Researcher: What surface does the binder cover on this target, an HTH iclR-type domain-containing protein from Phenylobacterium? The binder is a 77-residue minibinder.

Target sequence: MPPPTAEIAPGGAPARAVWRLIGTYMLRVAEELSRVGHLMDGIILFEVFRSNTEHWPPEVRGEEGTTAADMVPDTMRRPVTPGGVARRLGLPPETVRRHALRLVDRGLLARVPGGLILPAETLARQNVFPALAANAANLQRMMGALSQLGVLRLWDAEEAGDHGQEHAAAVG

Starting binder sequence: GSDDIDVLIGIVALAYIDFALTEMARVKRKSAGNPDDLDAQDAINFLDRLARRAIEENAKYLSDEDVERLYYDADNV

In silico complex, binder last:
Amino acid sequence: MPPPTAEIAPGGAPARAVWRLIGTYMLRVAEELSRVGHLMDGIILFEVFRSNTEHWPPEVRGEEGTTAADMVPDTMRRPVTPGGVARRLGLPPETVRRHALRLVDRGLLARVPGGLILPAETLARQNVFPALAANAANLQRMMGALSQLGVLRLWDAEEAGDHGQEHAAAVG
Amino acid sequence: GSDDIDVLIGIVALAYIDFALTEMARVKRKSAGNPDDLDAQDAINFLDRLARRAIEENAKYLSDEDVERLYYDADNV
Repeated sequence: MPPPTAEIAPGGAPARAVWRLIGTYMLRVAEELSRVGHLMDGIILFEVFRSNTEHWPPEVRGEEGTTAADMVPDTMRRPVTPGGVARRLGLPPETVRRHALRLVDRGLLARVPGGLILPAETLARQNVFPALAANAANLQRMMGALSQLGVLRLWDAEEAGDHGQEHAAAVG
Repeated sequence: GSDDIDVLIGIVALAYIDFALTEMARVKRKSAGNPDDLDAQDAINFLDRLARRAIEENAKYLSDEDVERLYYDADNV
């Protein structure tokens, strides 16, 4: 019996092709995150941004623009402590504090009462966002390839009996 | 069904392991093995934990052969 993860993914594609495609996208993300300096700098910046904004409604999260005038104000960004970042990432607190202090010194993060924010002014500068712009293209490329492999049809192909003819009698 | 979900879990876990090991190899090469490069060491430690966690938490979905191949490939790129 071949190992299940080495053979065929749902939808018929070779499993190795699928996980290599996903892994390739992840490597491209890591490359873009590293452009701010070191990989861990990029990871910590991203987690700060996520933590600052996770309480926003989805429509606010999706509508933030690329200029300071179009950005959500910094007062709506909930600060996160370096300890909070460390817990969310599973990193030692001293590792996070070292990277965060350097990012503050470089003007990429700001310290405010309650912790750290990624300020709107930093988000508006293009040299911080080349990674985000490239990420959208890489994600679209990955999703297109996954779609062509049929993996994204899993939920359609595996539904029991075409929704099971879920008549009232079948739901007994 | 649930069999297809189990297969997908294994595939996603392999993708995480592949990413972590490949990126770790890249960081090691860029730092030239310098133990005083703390940024490289932080990244290597994070990626090592990512790979080990993915293996441990998803062991029942993975074959030892596939995991061993990923380690071999990362060392020989």

Modeller: It covers a largely hydrophobic stretch with charged borders. Binder helix 1 runs from target Pro10 past Trp19 and Ile22 to Met26, Leu27 and Ala30. Helix 2 meets target Met40, Ile43 and Leu91 and forms salt bridges with Arg98 and Arg102, while helix 3 lies by Trp19, Arg16 and Arg20. All structures and binding effects here are computed, with no experimental test.

Researcher: Each step builds on the best design so far, and substitutions always refer to the binder. What does D18E+F19K do in helix 1?

Modeller: The modelled interface deteriorates sharply, and the binder can't be placed reliably. Phe19 lay against target Met26, Leu27 and Ala30, a greasy patch that probably suits lysine poorly. Lengthening Asp18, which paired with target Arg20, may also contribute.

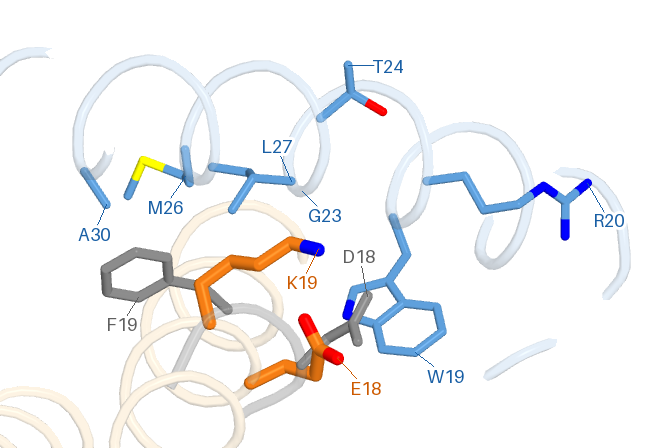
F19K and D18E near target Arg20, Met26, Leu27 and Ala30, with old side chains gray, new ones orange and target residues blue. Throughout, dashed lines are the polar contacts of just the one model drawn; the text follows the consensus of the predictions, so the two can differ.

Researcher: And G1S+L70I, at the N-terminus and in helix 3?

Modeller: That is predicted to bind better, so both stay. Ile70 rests on target Trp19 as leucine did, and Ser1 loses glycine's faint contact with target Glu158. Binder Leu38 also settles against target Arg98. Isoleucine may fit the indole ring better, but neither substitution is tested alone.

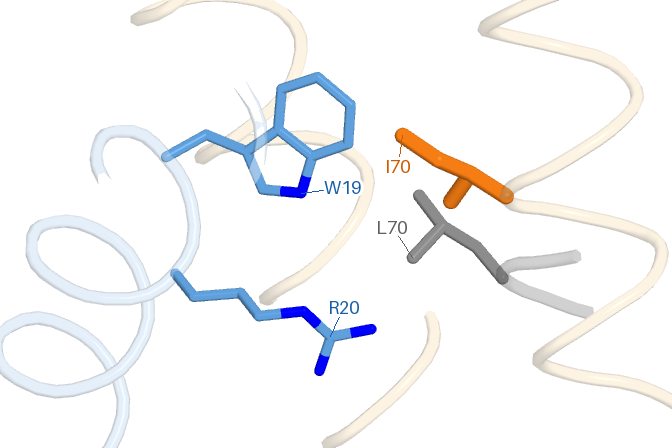
L70I beside target Trp19 and Arg20.

Researcher: What about L47Y+A59M, both in helix 2?

Modeller: It scores far below the best design so far, with no trustworthy placement. Leu47 only grazed target Leu39, and Ala59 had no consistent partner. Larger side chains might crowd the interface or the binder's fold, but the contacts don't settle it.

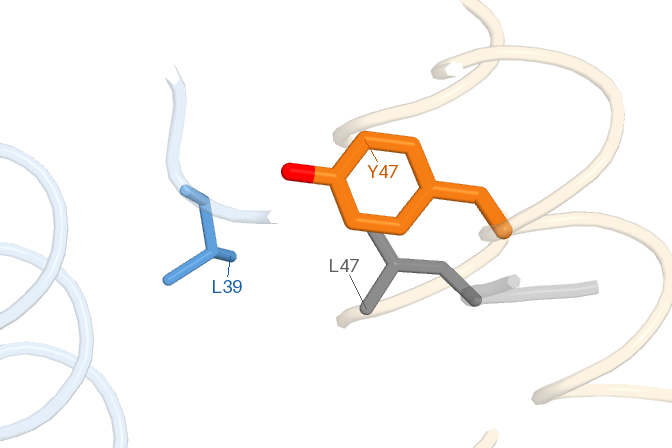
L47Y near target Leu39.

Researcher: How does F19K+K60Q+R69K fare, across all three helices?

Modeller: It is predicted to bind much worse, and its position is uncertain. Lys60 only skimmed target Pro3, and lysine at 69 keeps the positive charge that sat near target Arg16. Losing the Phe19 ring is the likeliest cause, though F19K never appears alone.

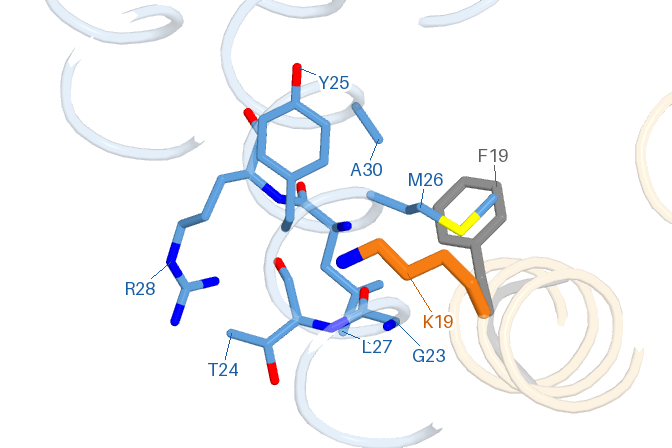
F19K near target Met26, Leu27 and Ala30, with the variant laid onto the earlier design's pose.

Researcher: What happens with I5L+I70Y, in helices 1 and 3?

Modeller: The modelled interaction gets weaker. Leu5 finds target Trp155, where isoleucine had no partner, and binder Val12 reaches target Ile22. But Tyr70 loses its hold on target Trp19, as does binder Leu14, which may outweigh those gains.

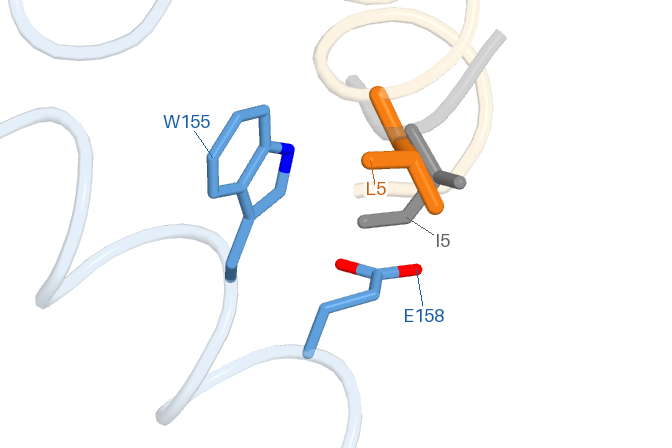
I5L near target Trp155 and Glu158.

Researcher: And D18N+D39S, in helices 1 and 2?

Modeller: The modelled interface deteriorates badly, leaving no dependable arrangement. Asp18 by now lay against target Trp19, while Asp39 hydrogen-bonded to target His38 and paired with Arg102. Neutral serine can't form that salt bridge, a plausible cause, although both acids go at once.

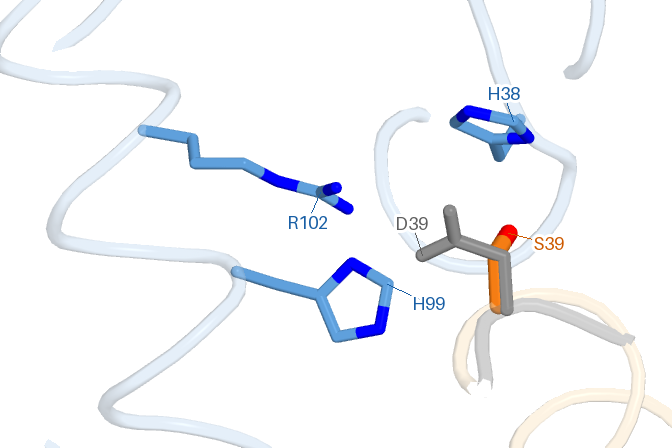
D39S near target His38, His99 and Arg102, with the variant laid onto the earlier design's pose.

Researcher: What comes of D4H+L47F, in the same two helices?

Modeller: Predicted binding is far worse. Phe47 makes fuller contact than leucine, reaching target Leu39 and Ile43. However, His4 gives up aspartate's contact with target Pro10 and only brushes Glu158, while binder Leu8 and Ile11 lose target Pro10 and Ala9 respectively. The start of helix 1 seems to slip off that loop.

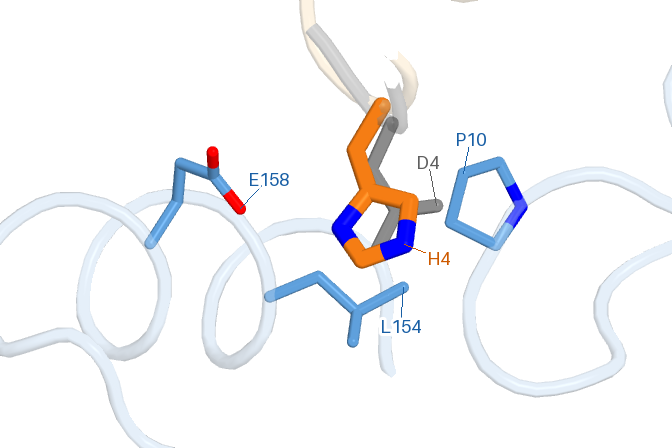
D4H near target Pro10, Leu154 and Glu158.

Researcher: How about A43V+F46Y, close together on helix 2?

Modeller: This scores below the best design so far. Val43 adds target Leu39 to alanine's contact with Met40, and Tyr46 keeps phenylalanine's partners, target Met40, Ile43 and Leu91. Binder Leu38 loses target Arg98. Extra bulk or a hydroxyl in this nonpolar patch may be unwelcome.

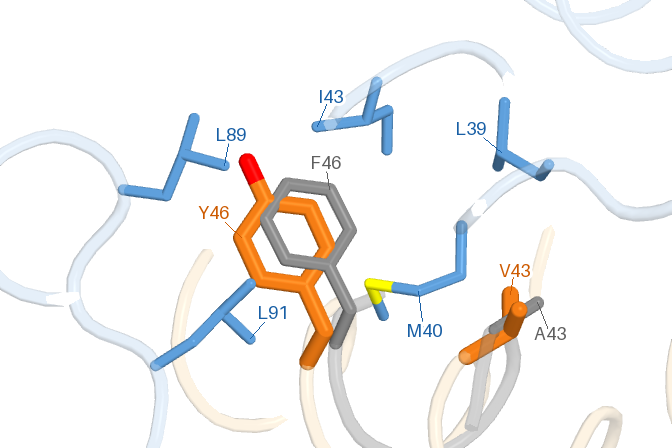
F46Y and A43V by target Leu39, Met40, Ile43, Leu89 and Leu91.

Researcher: What of I5E+N34D+I70L, in helix 1, a loop and helix 3?

Modeller: The modelled interaction gets much weaker. Positions 5 and 34 have no lasting target contact before or after, and the restored Leu70 loses isoleucine's contact with target Trp19. Leucine did reach that ring in the starting design, so the contacts explain this only partly.

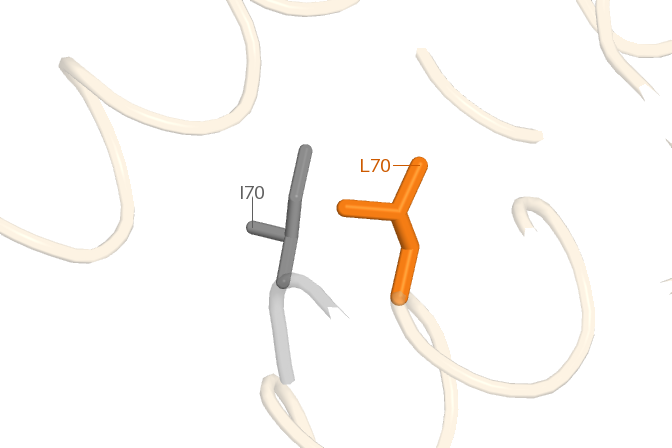
I70L, with the old binder laid onto the new pose and no target residue close enough to be drawn.

Researcher: And S2L+L14V, within helix 1?

Modeller: The modelled interface deteriorates greatly. Leu2 gains only a glancing contact with target Glu158. Leu14 touched target Thr5 and Trp19, but the shorter valine keeps only Trp19, and binder Ile70 comes off that ring. Leucine's reach may help organize the packing there.

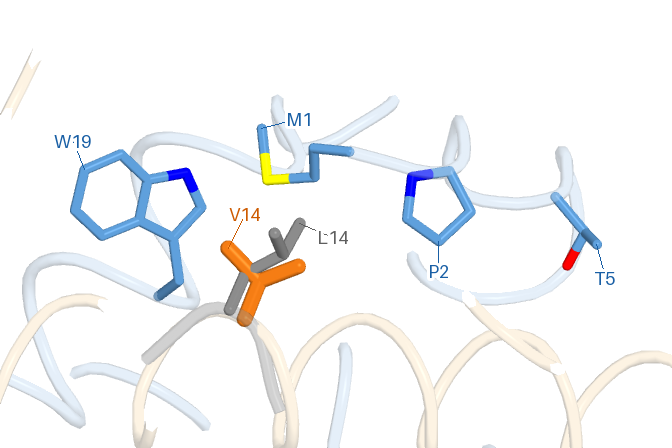
L14V near target Thr5 and Trp19.

Researcher: What does A15G+L62I+R69L do, in helix 1, a loop and helix 3?

Modeller: The modelled interface improves, and all three are kept. Leu69 lies against target Arg16 and Trp19, replacing an arginine that probably repelled Arg16, and binder Asp66 joins in at Trp19. Gly15 turns alanine's packing with target Trp19 and Ile22 into light contacts extending to Gly23 and Met26. Ile62 loses a faint touch on target Thr5. Charge relief is an attractive explanation, but it isn't isolated.

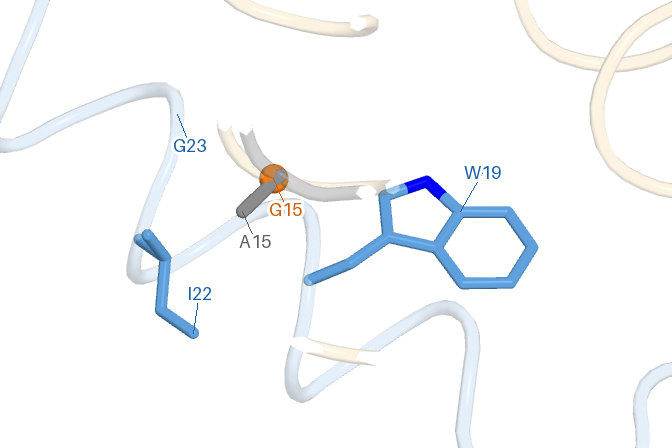
A15G beside target Trp19, Ile22 and Gly23.

Researcher: How does G15S+F46L turn out, in helices 1 and 2?

Modeller: It is predicted to bind far worse. Ser15 presses against target Trp19 and Ile22, bringing a polar group to a nonpolar spot that glycine only skimmed. Leu46 keeps target Met40 and Leu91 but loses Ile43, suggesting it underfills the ring's space. Either could be responsible.

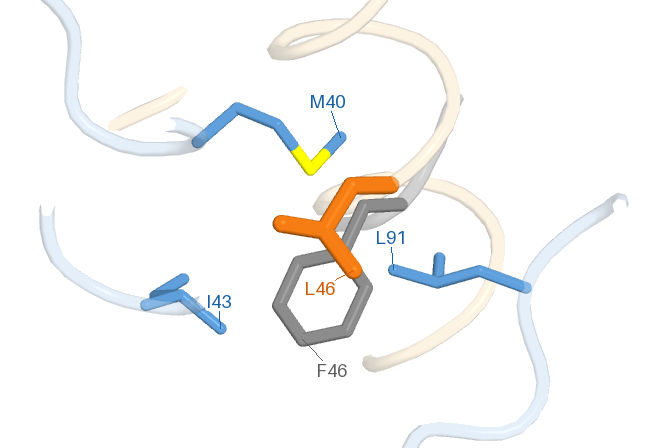
F46L beside target Met40, Ile43 and Leu91.

Researcher: What about D42Q+L69E, in helices 2 and 3?

Modeller: That scores far below the best design so far, without a credible binding position. Asp42 touched target Thr95, paired with Arg98 and hydrogen-bonded to His99, and glutamine lacks the charge for that pairing. Glu69 might complement target Arg16, but it removes a hydrophobic neighbour of Trp19.

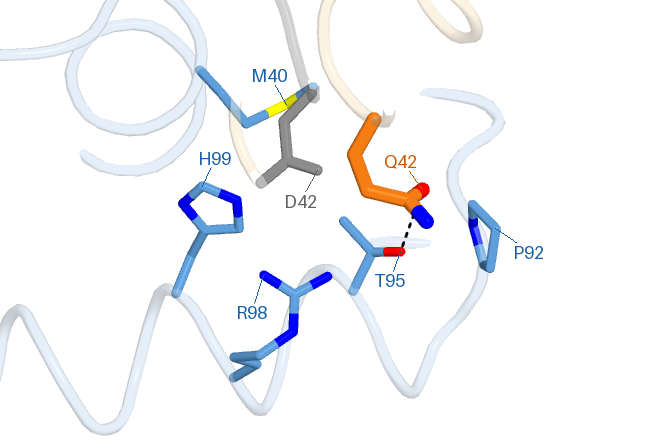
D42Q near target Thr95, Arg98 and His99.

Researcher: And R26Y+A43V, in helices 1 and 2?

Modeller: The modelled interaction weakens drastically, and where the binder sits becomes unclear. Arg26 had only marginal contact with target Leu27, while Ala43 sat against target Met40. Both variants containing Val43 fare worse, hinting at limited room, though each carries another substitution.

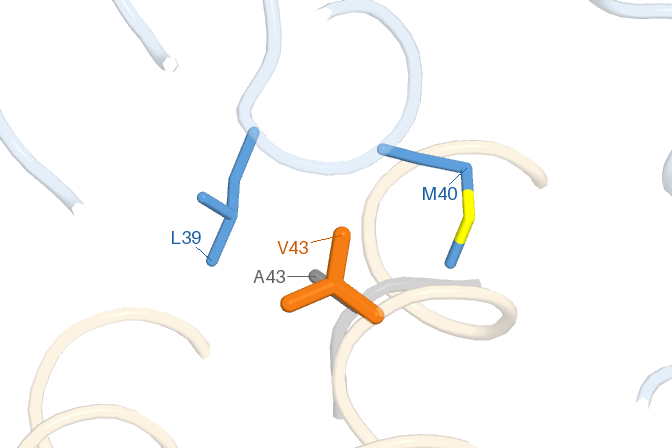
A43V near target Leu39 and Met40.

Researcher: What happens with I5E+Y72E, in helices 1 and 3?

Modeller: The modelled interaction gets stronger, so both are adopted. Neither glutamate holds a target contact; Ile5 had none either, and Tyr72 only grazed target Met1. The contacts don't explain the gain, though glutamates may suit exposed positions. I5E was also in an earlier variant that fared much worse, so it guarantees nothing.

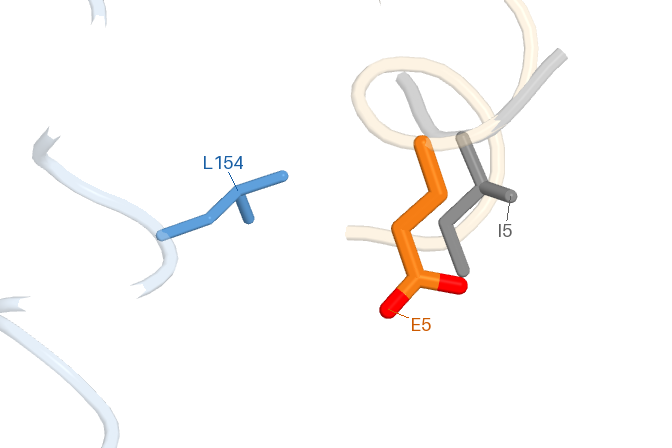
I5E near target Leu154.

Researcher: How does I11W+D18W+T22Y do along helix 1?

Modeller: It is predicted to bind worse. Trp11 keeps target Ala15 and Val18 but trades Ala9 and Trp19 for Val151 and Leu154. Binder Trp18 adds target Gly23 and Leu27 to aspartate's contact with Trp19, and Tyr22 meets Leu27 as threonine did. Binder Asp4 and Leu8 lose target Pro10, so the bulky rings may displace the helix.

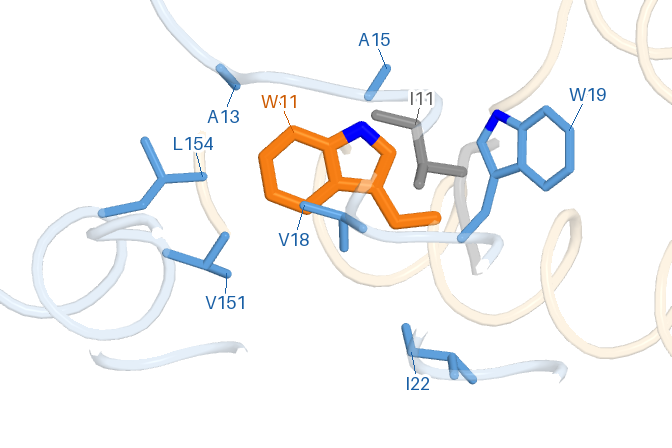
I11W among target Ala15, Val18, Trp19, Val151 and Leu154.

Researcher: And L14F+L38R, in helices 1 and 2?

Modeller: The modelled interface deteriorates steeply. Phe14 keeps target Trp19 and adds Thr5, but binder Asp66 loses Trp19. Arg38 puts a positive charge against target Arg98, which leucine only brushed. Repulsion is plausible, as is disturbed packing around the tryptophan.

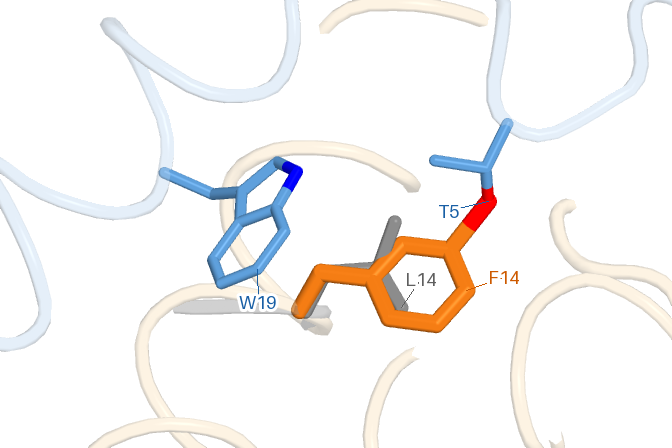
L14F beside target Thr5 and Trp19.

Researcher: Which design comes out best overall?

Modeller: The one carrying G1S+I5E+A15G+L62I+R69L+L70I+Y72E. It is predicted to bind far better than the start, and its modelled interface is confident.

Final binder sequence: SSDDEDVLIGIVALGYIDFALTEMARVKRKSAGNPDDLDAQDAINFLDRLARRAIEENAKYISDEDVELIYEDADNV

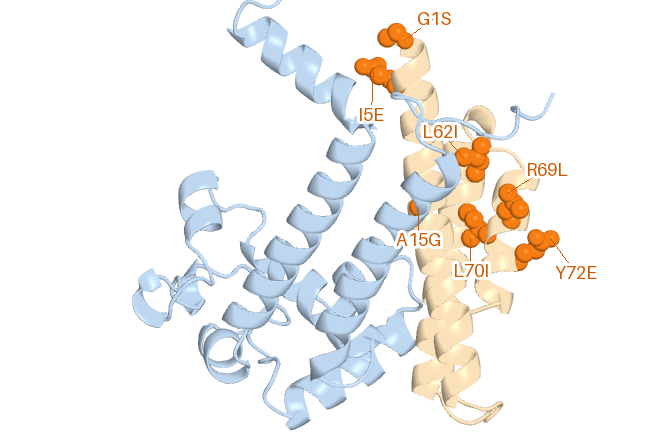
The final complex, with the target pale blue, the binder pale orange and side chains that differ from the start as orange spheres.

Researcher: So what does this target want from a binder?

Modeller: The predictions favor aliphatic side chains around target Trp19, namely binder Ile11, Leu14 and Ile70, with little bulk at 15. They favor phenylalanine at 19 for target Met26, Leu27 and Ala30, and at 46 for Met40, Ile43 and Leu91, with a small Ala43 nearby. Binder Asp4, Val7 and Leu8 hold target Pro10.

At the charged borders they favor acids: binder Asp39 for target His38 and Arg102, Asp42 for Arg98 and His99, and Asp73 for Arg16 and Arg20. Leucine at 69 belongs to the best design, although it has no firm contact in the final model.

Since substitutions came in groups, the cautions are inferences: avoid polar groups in the hydrophobic patches, positive charges beside target arginines, loss of the paired aspartates, and bulk that gains new contacts at the expense of those at target Pro10 and Trp19.